The starting design was a 120-residue nanobody modelled against a bacterial nucleotidyltransferase, with its three CDR loops lying across two helical stretches of the target.

Target sequence: MKLDLSSFERALAALDRGLVRAAGAPGDEELRDACIQRFEFTFELAWKMLKRRLESDLPNPQEVDTMSYRGLIRTGAEQGLIDNVSAWFVYRDKRNLTSHTYDAAKAQEVFGVLADFARDARTLLQRLTQRGASDA

Starting nanobody: EVQLAESGGGLVEPGGSLRLSCAASGRLSDYPILGWGRQAPGKQRELVATILGETYTDYVDSVKGRFTISRDNAKNTVYLQMNSLKPEDTAVYYCNAVRISGRGRMSSSWGQGTQVTVSS

Backbone model:
């Protein structure tokens, strides 16, 4: 099955643009909140694309289908797609905080990991792209 | 707190090239967002080039295709390659580094600047 990464690519590009703009306007709460929304979207696409890649690559896709998030991330690391497992657990925790970002302190807390997330998500996208090029 | 020192400015003819360098006193790898701003006489400083992480770059339209930002974390240096220079590029150019803490606080550092003059 060919993996379509185009939505993940577009979401990550939008997050990158948002982070650069937020750095040029410190304290702009609207830019911060836009980055958080783009993070939500990008995070969901990232782990879903990882899951679909693992389903395609591994001998028992039904076992992948039933994995917890933590199981998916650990399996992704075993397959060379994820470098920093603990960081991806932090990203899930911050994703879970996004429903509370009407609170400025929670919004700042989520915003604080987004540069690291963008870096790690781009690494994942690049590796998923390389694996897709090998699909023959 | 990082200290930033720019170099490589000077006088150049229209169409010419310059490469600006920015040496940092701290680890640039702690600063995911690096940039170059410029301030022309009588105008406000504007960011013209930004790099996020190692690969994502963004430029204002007036320099797109002519300027290239890059970083070398091993040398603790950020660069701005400026090609096809125009008189309107005349400004003091400032290096910028932005760190975002785990609590979401942004810390922005600027250098002292280097003069670029594009004139016949």
């Amino acid at each position: 099955m060919k993996l379509d990464l185009s939505s993940f690519e577009r979401a990550l590009a939008a997050l990158d643009r948002g982070l650069v703009r937020a750095a040029g306007a410190p304290g702009d709460e609207e830019l911060r909140d836009a980055c958080i929304q783009r993070f939500e979207f990008t995070f969901e696409l990232a782990w879903k694309m990882l899951k679909r890649r693992l389903e395609s690559d591994l001998p028992n896709p039904q076992e992948v289908d039933t994995m917890s998030y933590r199981g998916l991330i650990r399996t992704g690391a075993e397959q060379g797609l994820i470098d920093n497992v603990s960081a991806w657990f932090v990203y899930r925790d911050k994703r879970n905080l996004t429903s509370h970002t009407y609170d400025a302190a929670k919004a700042q807390e989520v915003f604080g990991v987004l540069a690291d997330f963008a870096r790690d998500a781009r690494t994942l996208l690049q590796r998923l792209t390389q694996r897709g090029a090998s699909d023959a | 707190e990082v200290q930033l020192a720019e170099s490589g400015g000077g006088l150049v003819e229209p169409g010419g090239s310059l490469r600006l360098s920015c040496a940092a006193s701290g680890r640039l790898s702690d600063y995911p967002i690096l940039g170059w701003g410029r301030q022309a006489p009588g105008k406000q400083r504007e960011l013209v080039a930004t790099i996020l992480g190692e690969t994502y770059t963004d430029y204002v339209d007036s320099v797109k295709g002519r300027f290239t930002i890059s970083r070398d974390n091993a040398k603790n240096t950020v660069y701005l390659q400026m090609n096809s220079l125009k008189p309107e590029d005349t400004a003091v150019y400032y290096c910028n580094a932005v760190r975002i803490s785990g609590r979401g606080r942004m810390s922005s550092s600027w250098g002292q600047g280097t003069q670029v003059t594009v004139s016949s």

All structures and outcomes here were computed rather than measured, so every effect on binding is a prediction. Numbering runs sequentially along each chain and follows no antibody scheme.

Along one target helix, CDR2 placed Thr50 against Val20, Leu52 against Asp16 and Leu19, and Tyr56 across Asp16, Arg17 and Val20. Ile33 of CDR1 and Val98 of CDR3 both met target Ala23. On the other helical stretch, Pro32 of CDR1 rested on Ala115 and Ile100 of CDR3 on Phe111. Met106, also in CDR3, spanned the two regions, touching target Ala22, Ala23, Pro26 and Phe111. Each candidate carried changes to the nanobody and was compared with the incumbent, the best design up to that point.

The first candidate, V98Y/G102T/R103V, altered CDR3, where Val98 sat on target Ala23, Gly102 grazed target Glu109 and Gly112, and Arg103 grazed target Gln108 and Glu109. It underperformed badly in silico and could not be placed on the target with confidence. Tyrosine may have been too large for the space beside Ala23, though its effect was not separated from the other two.

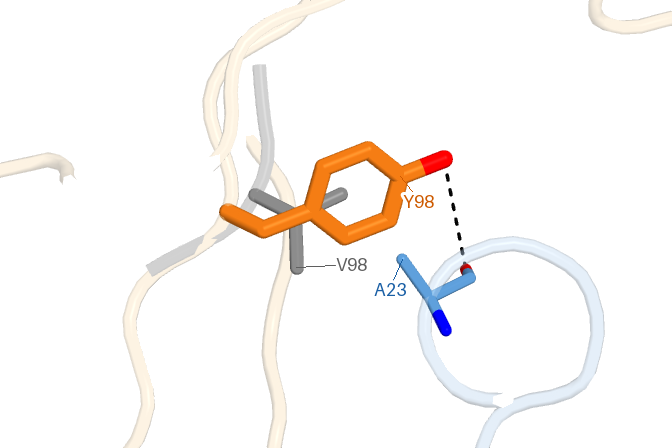
V98Y beside target Ala23, with the old side chain in gray, the new one in orange and the target in blue. Here and below, any dashes link polar atoms that lie close in one sampled model; some don't hold up in repeat predictions, and the text doesn't count them.

L52Y/V98A/G102I replaced the leucine lying against target Asp16 and Leu19, the valine on target Ala23 and the glycine near target Glu109 and Gly112. The combination was computed to be strongly unfavorable, and no reliable binding arrangement emerged. It enlarged one hydrophobic contact residue and shrank another, so crowding and a cavity were both plausible causes.

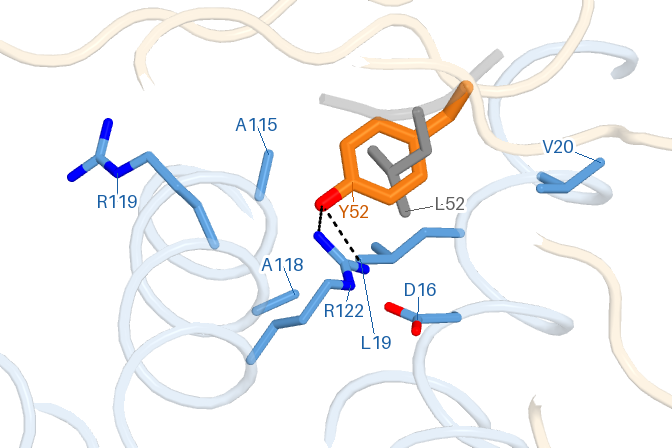
L52Y among target residues including Asp16, Leu19, Val20 and Ala115.

In P32V/V98F, the changes fell on the CDR1 proline touching target Ala115 and the CDR3 valine touching target Ala23. The pair was predicted to be very harmful, leaving the nanobody's position uncertain. An aromatic ring at position 98 had again accompanied a steep decline, which suggested limited room there, although losing the rigid proline could also have mattered.

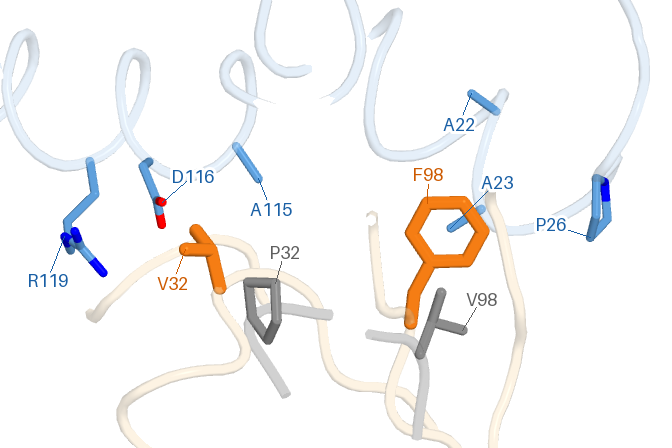
P32V and V98F with nearby target residues, including Ala23, Pro26 and Ala115.

T55I/G102F involved the rim of the interface, where Thr55 of CDR2 only brushed target Arg122 and Gly102 lay near target Glu109 and Gly112. This candidate underperformed in silico. Ile55 settled against target Arg122 and Gln126, but Phe102 made only glancing contact with target Gln108, Glu109 and Gly112, and the nanobody's Tyr56 lost its contact with target Arg17. The added packing at the rim may have come at the expense of a more central interaction.

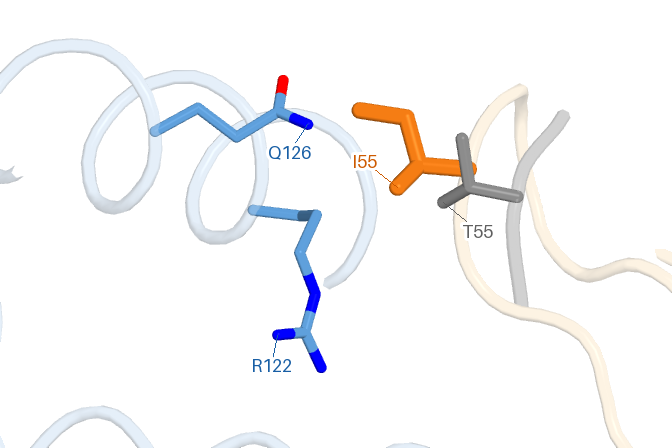
T55I next to target Arg122 and Gln126.

L52Y/Y56F changed two CDR2 residues that shared target Asp16, with Leu52 also reaching Leu19 and Tyr56 reaching Arg17 and Val20 on the same helix. It was computed to be highly unfavorable, and the complex was too uncertain for contacts to be read. Putting a ring in place of leucine was the larger steric change, since phenylalanine merely lacks tyrosine's hydroxyl, but this pair alone could not assign the blame.

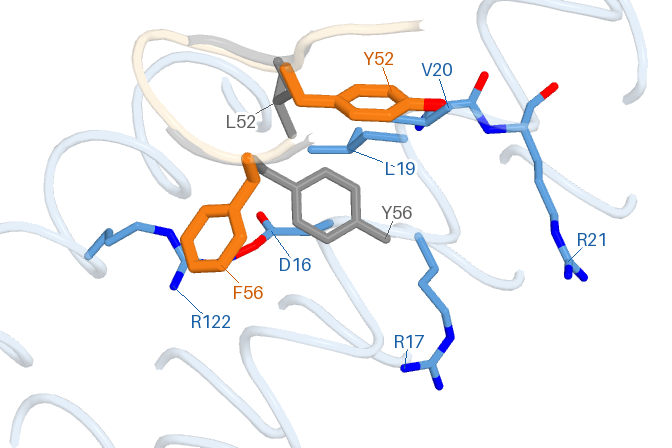
L52Y and Y56F, overlaid on the incumbent's pose, near target Asp16, Arg17, Leu19 and Val20.

I33A/D58M shortened the CDR1 isoleucine on target Ala23 and replaced a CDR2 aspartate that just reached target Val20. The changes were predicted to be severely harmful, with no dependable placement of the nanobody. Alanine may have left Ala23 poorly covered, or the long methionine may have disturbed the packing around Val20.

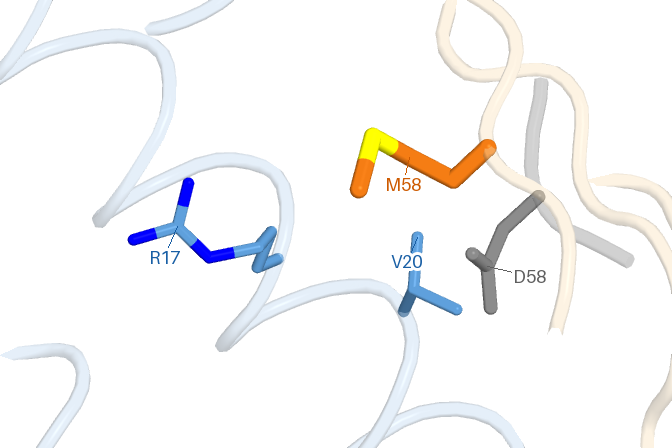
D58M beside target Arg17 and Val20.

The single change Y56K put lysine where a tyrosine ring had covered target Asp16, Arg17 and Val20. It underperformed by a wide margin in silico, and the model no longer settled on a bound position. Although lysine could in principle pair with Asp16, it would also bring positive charge close to Arg17. The site probably favored a broad, uncharged face that could lie over the valine and the carbon portions of the charged side chains.

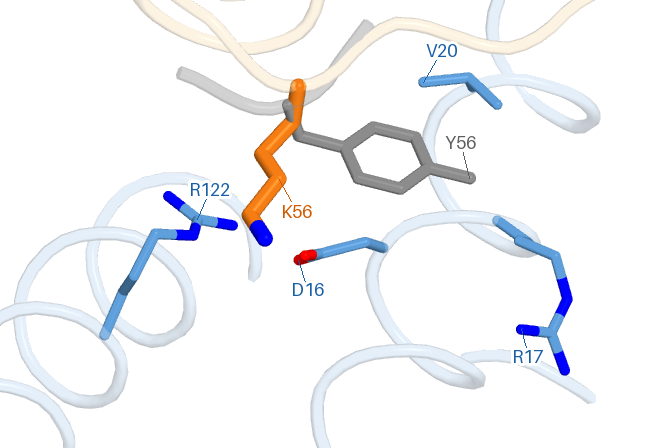
Y56K with target Asp16, Arg17, Val20 and Arg122.

L52I exchanged the leucine against target Asp16 and Leu19 for its isomer. This was computed to be very unfavorable and gave no trustworthy complex. Isoleucine has the same volume and similar hydrophobicity but branches closer to the backbone, so position 52 appeared to depend on the particular shape of leucine.

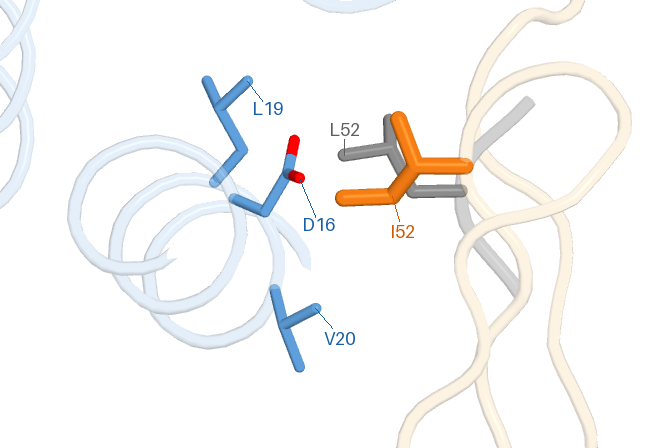
L52I against target Asp16, Leu19 and Val20.

L52I/Y56F/G102S combined that exchange with changes to the tyrosine over target Asp16, Arg17 and Val20 and the glycine near target Glu109 and Gly112. It was predicted to be highly harmful, and its binding geometry was unresolved. Because L52I had caused a large decline by itself, the result said little about the other two changes.

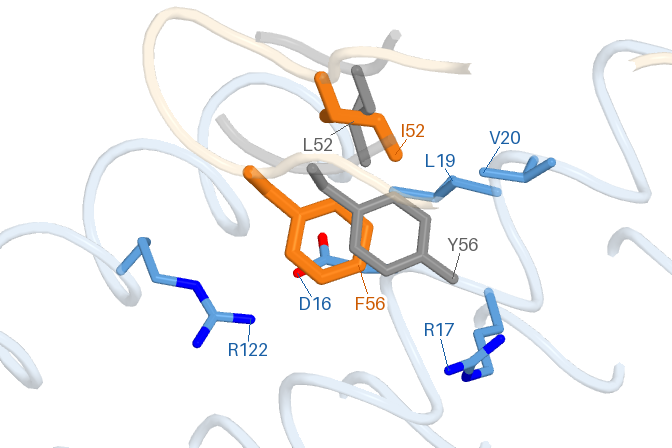
Y56F and L52I with target Asp16, Arg17, Leu19, Val20 and Arg122.

T50I/I100S altered the CDR2 threonine on target Val20 and the CDR3 isoleucine on target Phe111. In silico it underperformed heavily, without a credible docked arrangement. Serine would offer the phenylalanine ring little hydrophobic surface, while isoleucine at position 50 would add bulk beside Val20, and either could have been responsible.

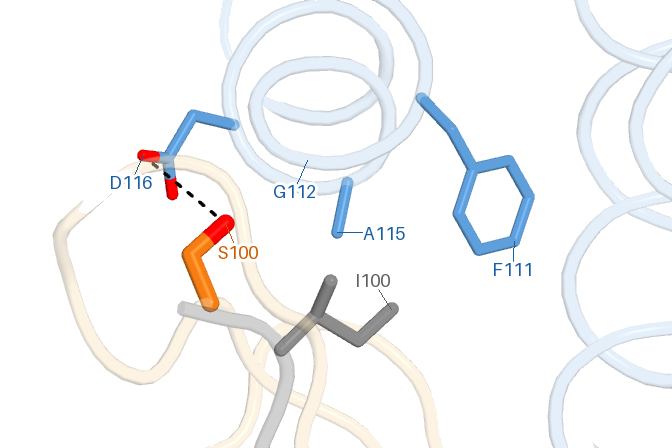
I100S near target Phe111, Gly112, Ala115 and Asp116.

G102K gave a long, positively charged side chain to the CDR3 position that skimmed target Glu109 and Gly112. It outperformed the starting design in silico and became the incumbent. Lys102 touched target Gln108, Glu109 and Gly112 only lightly, so direct contacts did not explain the gain. General attraction to the acidic Glu109 and Asp116 on this part of the target was one possibility.

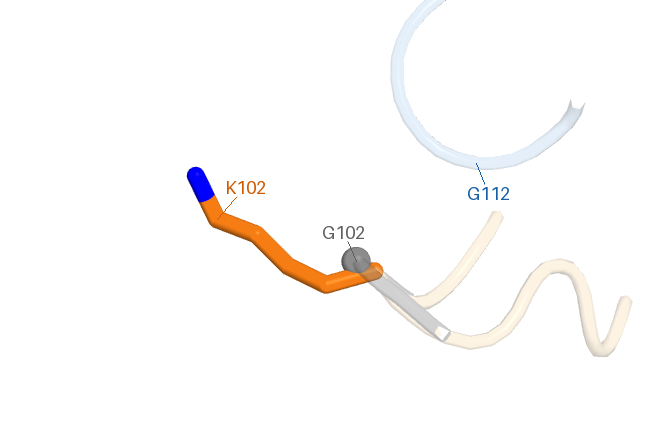
G102K beside target Gly112.

With Lys102 carried forward, M106Y replaced the methionine lying among target Ala22, Ala23, Pro26 and Phe111. The change was computed to be strongly unfavorable, and the nanobody could no longer be positioned reliably. Flexible methionine can bend to follow an uneven hydrophobic surface, which a rigid, wider ring with a polar tip probably could not do here.

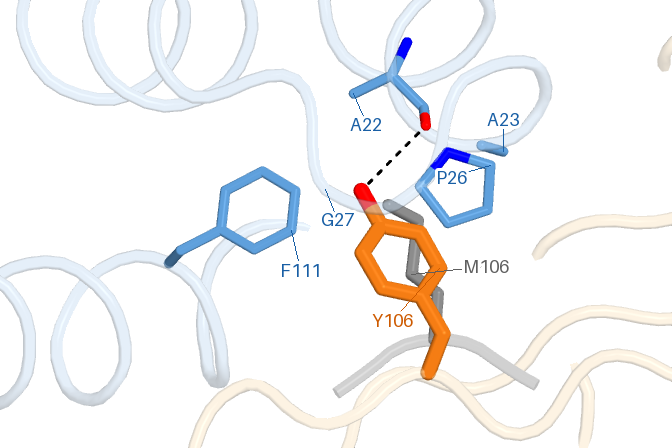
M106Y among target Ala22, Ala23, Pro26, Gly27 and Phe111.

I33T/Y56I/G104Y reached all three loops. Ile33 had rested on target Ala23, Tyr56 had covered target Asp16, Arg17 and Val20, and Gly104 had brushed target Gln108, Phe111 and Gly112. The set was predicted to be very harmful and yielded no well-defined complex. Possible causes included added polarity at position 33, loss of the ring at 56 and bulk where the loop had held a glycine.

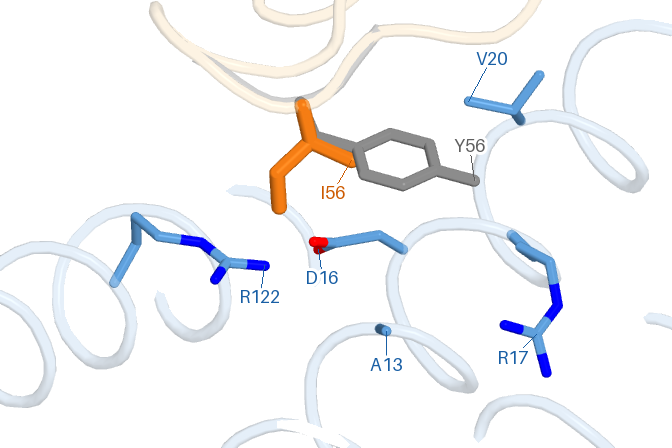
Y56I, overlaid on the incumbent's pose, near target Ala13, Asp16, Arg17 and Val20.

Y56F/S101Y/R103D changed the tyrosine on target Asp16, Arg17 and Val20, along with two lightly engaged CDR3 residues, Ser101 near target Gly112 and Arg103 near target Gln108 and Glu109. It was computed to be favorable, and all three changes joined Lys102 in the incumbent. Phe56 kept the same target partners, suggesting that the ring mattered and the hydroxyl was dispensable. Tyr101 and Asp103 made the same faint contacts as their predecessors. The contacts therefore left the gain unexplained, and no single change could take the credit.

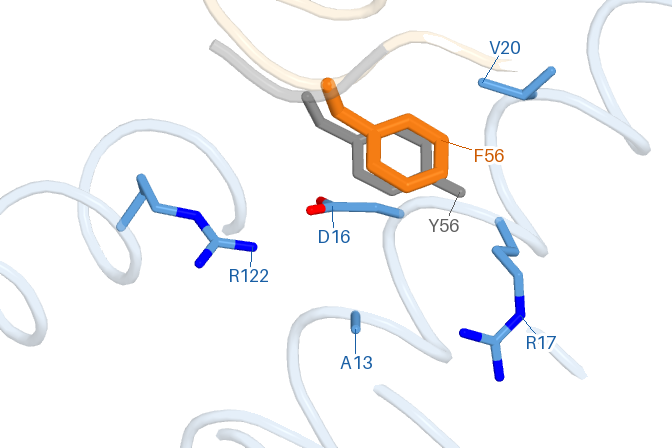
Y56F with target Ala13, Asp16, Arg17, Val20 and Arg122.

P32T/I33V changed the adjacent CDR1 residues that met target Ala115 and Ala23, respectively. The pair was predicted to be helpful and was carried into the new incumbent. Val33 still sat on target Ala23, whereas Thr32 made only marginal contact with target Ala115. With no new contact at either position, the cause was unclear, though a less constrained loop with a smaller hydrophobic residue may have seated more easily.

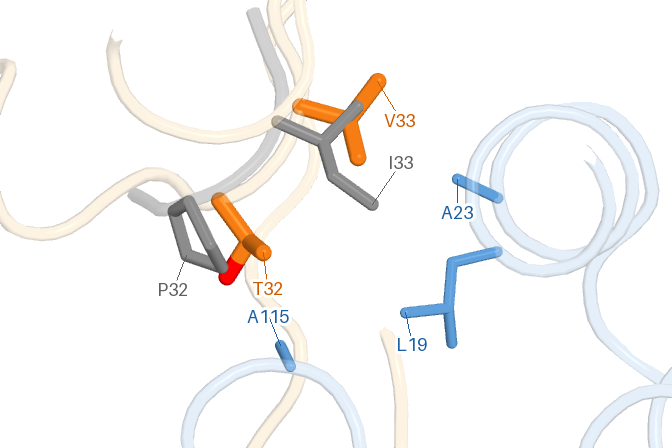
I33V and P32T near target Leu19, Ala23 and Ala115.

L52Y/D58I/K102L was made on an incumbent in which Leu52 lay against target Asp16, Leu19 and Val20, Asp58 grazed target Val20, and Lys102 now formed a salt bridge with target Asp116. The candidate underperformed sharply in silico. Tyr52 retained the leucine's partners and Ile58 gained packing against target Arg17 and Val20, but Leu102 only skimmed target Glu109, Gly112 and Asp116. The lost salt bridge was a likely cost. So was tyrosine at position 52, which had accompanied a large decline each time it appeared.

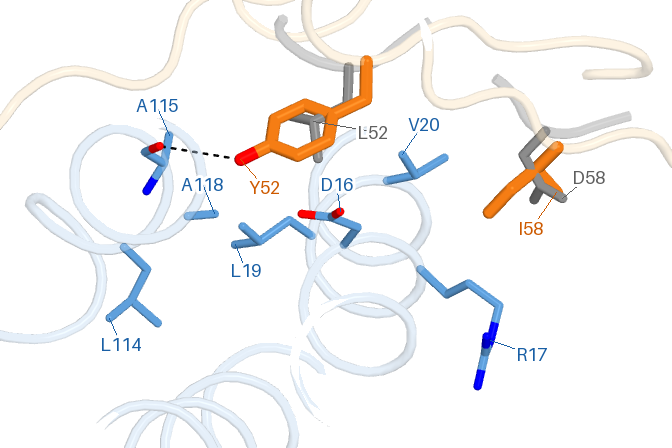
L52Y and D58I with target residues including Asp16, Arg17, Leu19 and Val20.

T50L/G104N replaced the threonine on target Val20 and the glycine passing close to target Gln108, Phe111 and Gly112. It was computed to be highly unfavorable, with no convincing bound arrangement. Both positions had now received larger residues in two poorly faring candidates apiece. That pointed to tight space, or to a need for glycine's backbone freedom at 104, although neither position was ever changed alone.

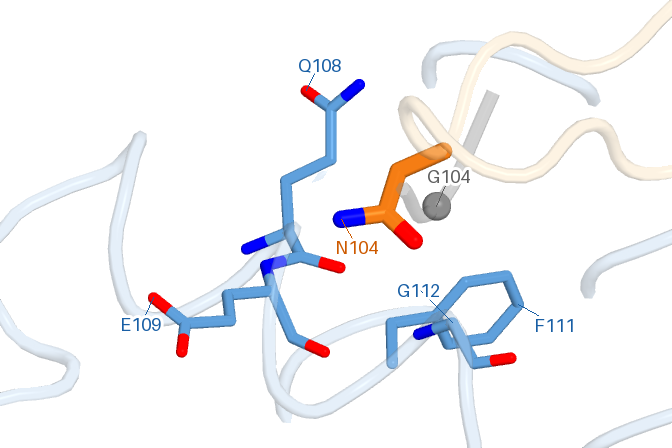
G104N, overlaid on the incumbent's pose, near target Gln108, Glu109, Phe111 and Gly112.

The best design overall carried P32T/I33V/Y56F/S101Y/G102K/R103D. It far outperformed the starting nanobody in silico, and its interface was predicted with confidence.

Final nanobody: EVQLAESGGGLVEPGGSLRLSCAASGRLSDYTVLGWGRQAPGKQRELVATILGETFTDYVDSVKGRFTISRDNAKNTVYLQMNSLKPEDTAVYYCNAVRIYKDGRMSSSWGQGTQVTVSS

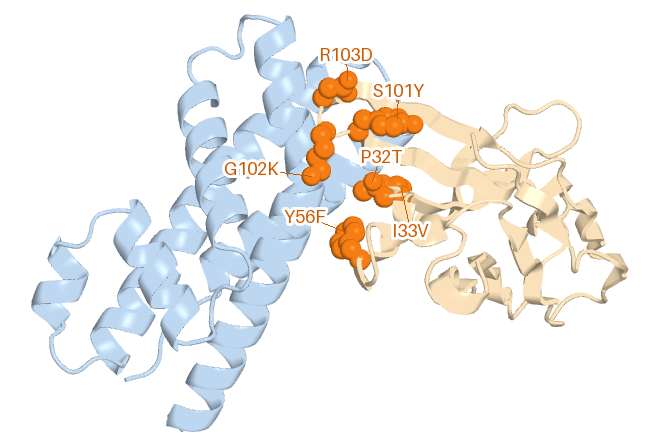
The whole final complex, with the target in pale blue, the nanobody in pale orange and the side chains that differ from the start as orange spheres.

The predictions favored a closely fitted, mostly hydrophobic surface over target Leu19, Val20, Ala23 and Phe111. The clearest requirements on the nanobody, each backed by a single change, were leucine at 52 against target Asp16, Leu19 and Val20, an aromatic ring at 56 over target Asp16, Arg17 and Val20, and flexible methionine at 106 among target Ala22, Pro26 and Phe111. Compact, branched residues completed the interface, with Val33 and Val98 on target Ala23, Thr50 on target Val20 and Ile100 on target Phe111. The evidence for those, and for keeping Gly104, came only from combined changes.

At the edge, the predictions favored lysine at nanobody position 102, which paired with target Asp116 in the final model, while positions 32, 101 and 103 accepted quite different side chains. They argued against isoleucine or tyrosine at 52, loss of the ring at 56 and tyrosine at 106, and less firmly against added bulk at 50, 98 or 104. Extra hydrophobic contacts at 55 or 58 did not rescue the candidates that carried them. The computed preference was for a binder that preserved the shape of its central side chains and offered a positive charge to the acidic patch beside them.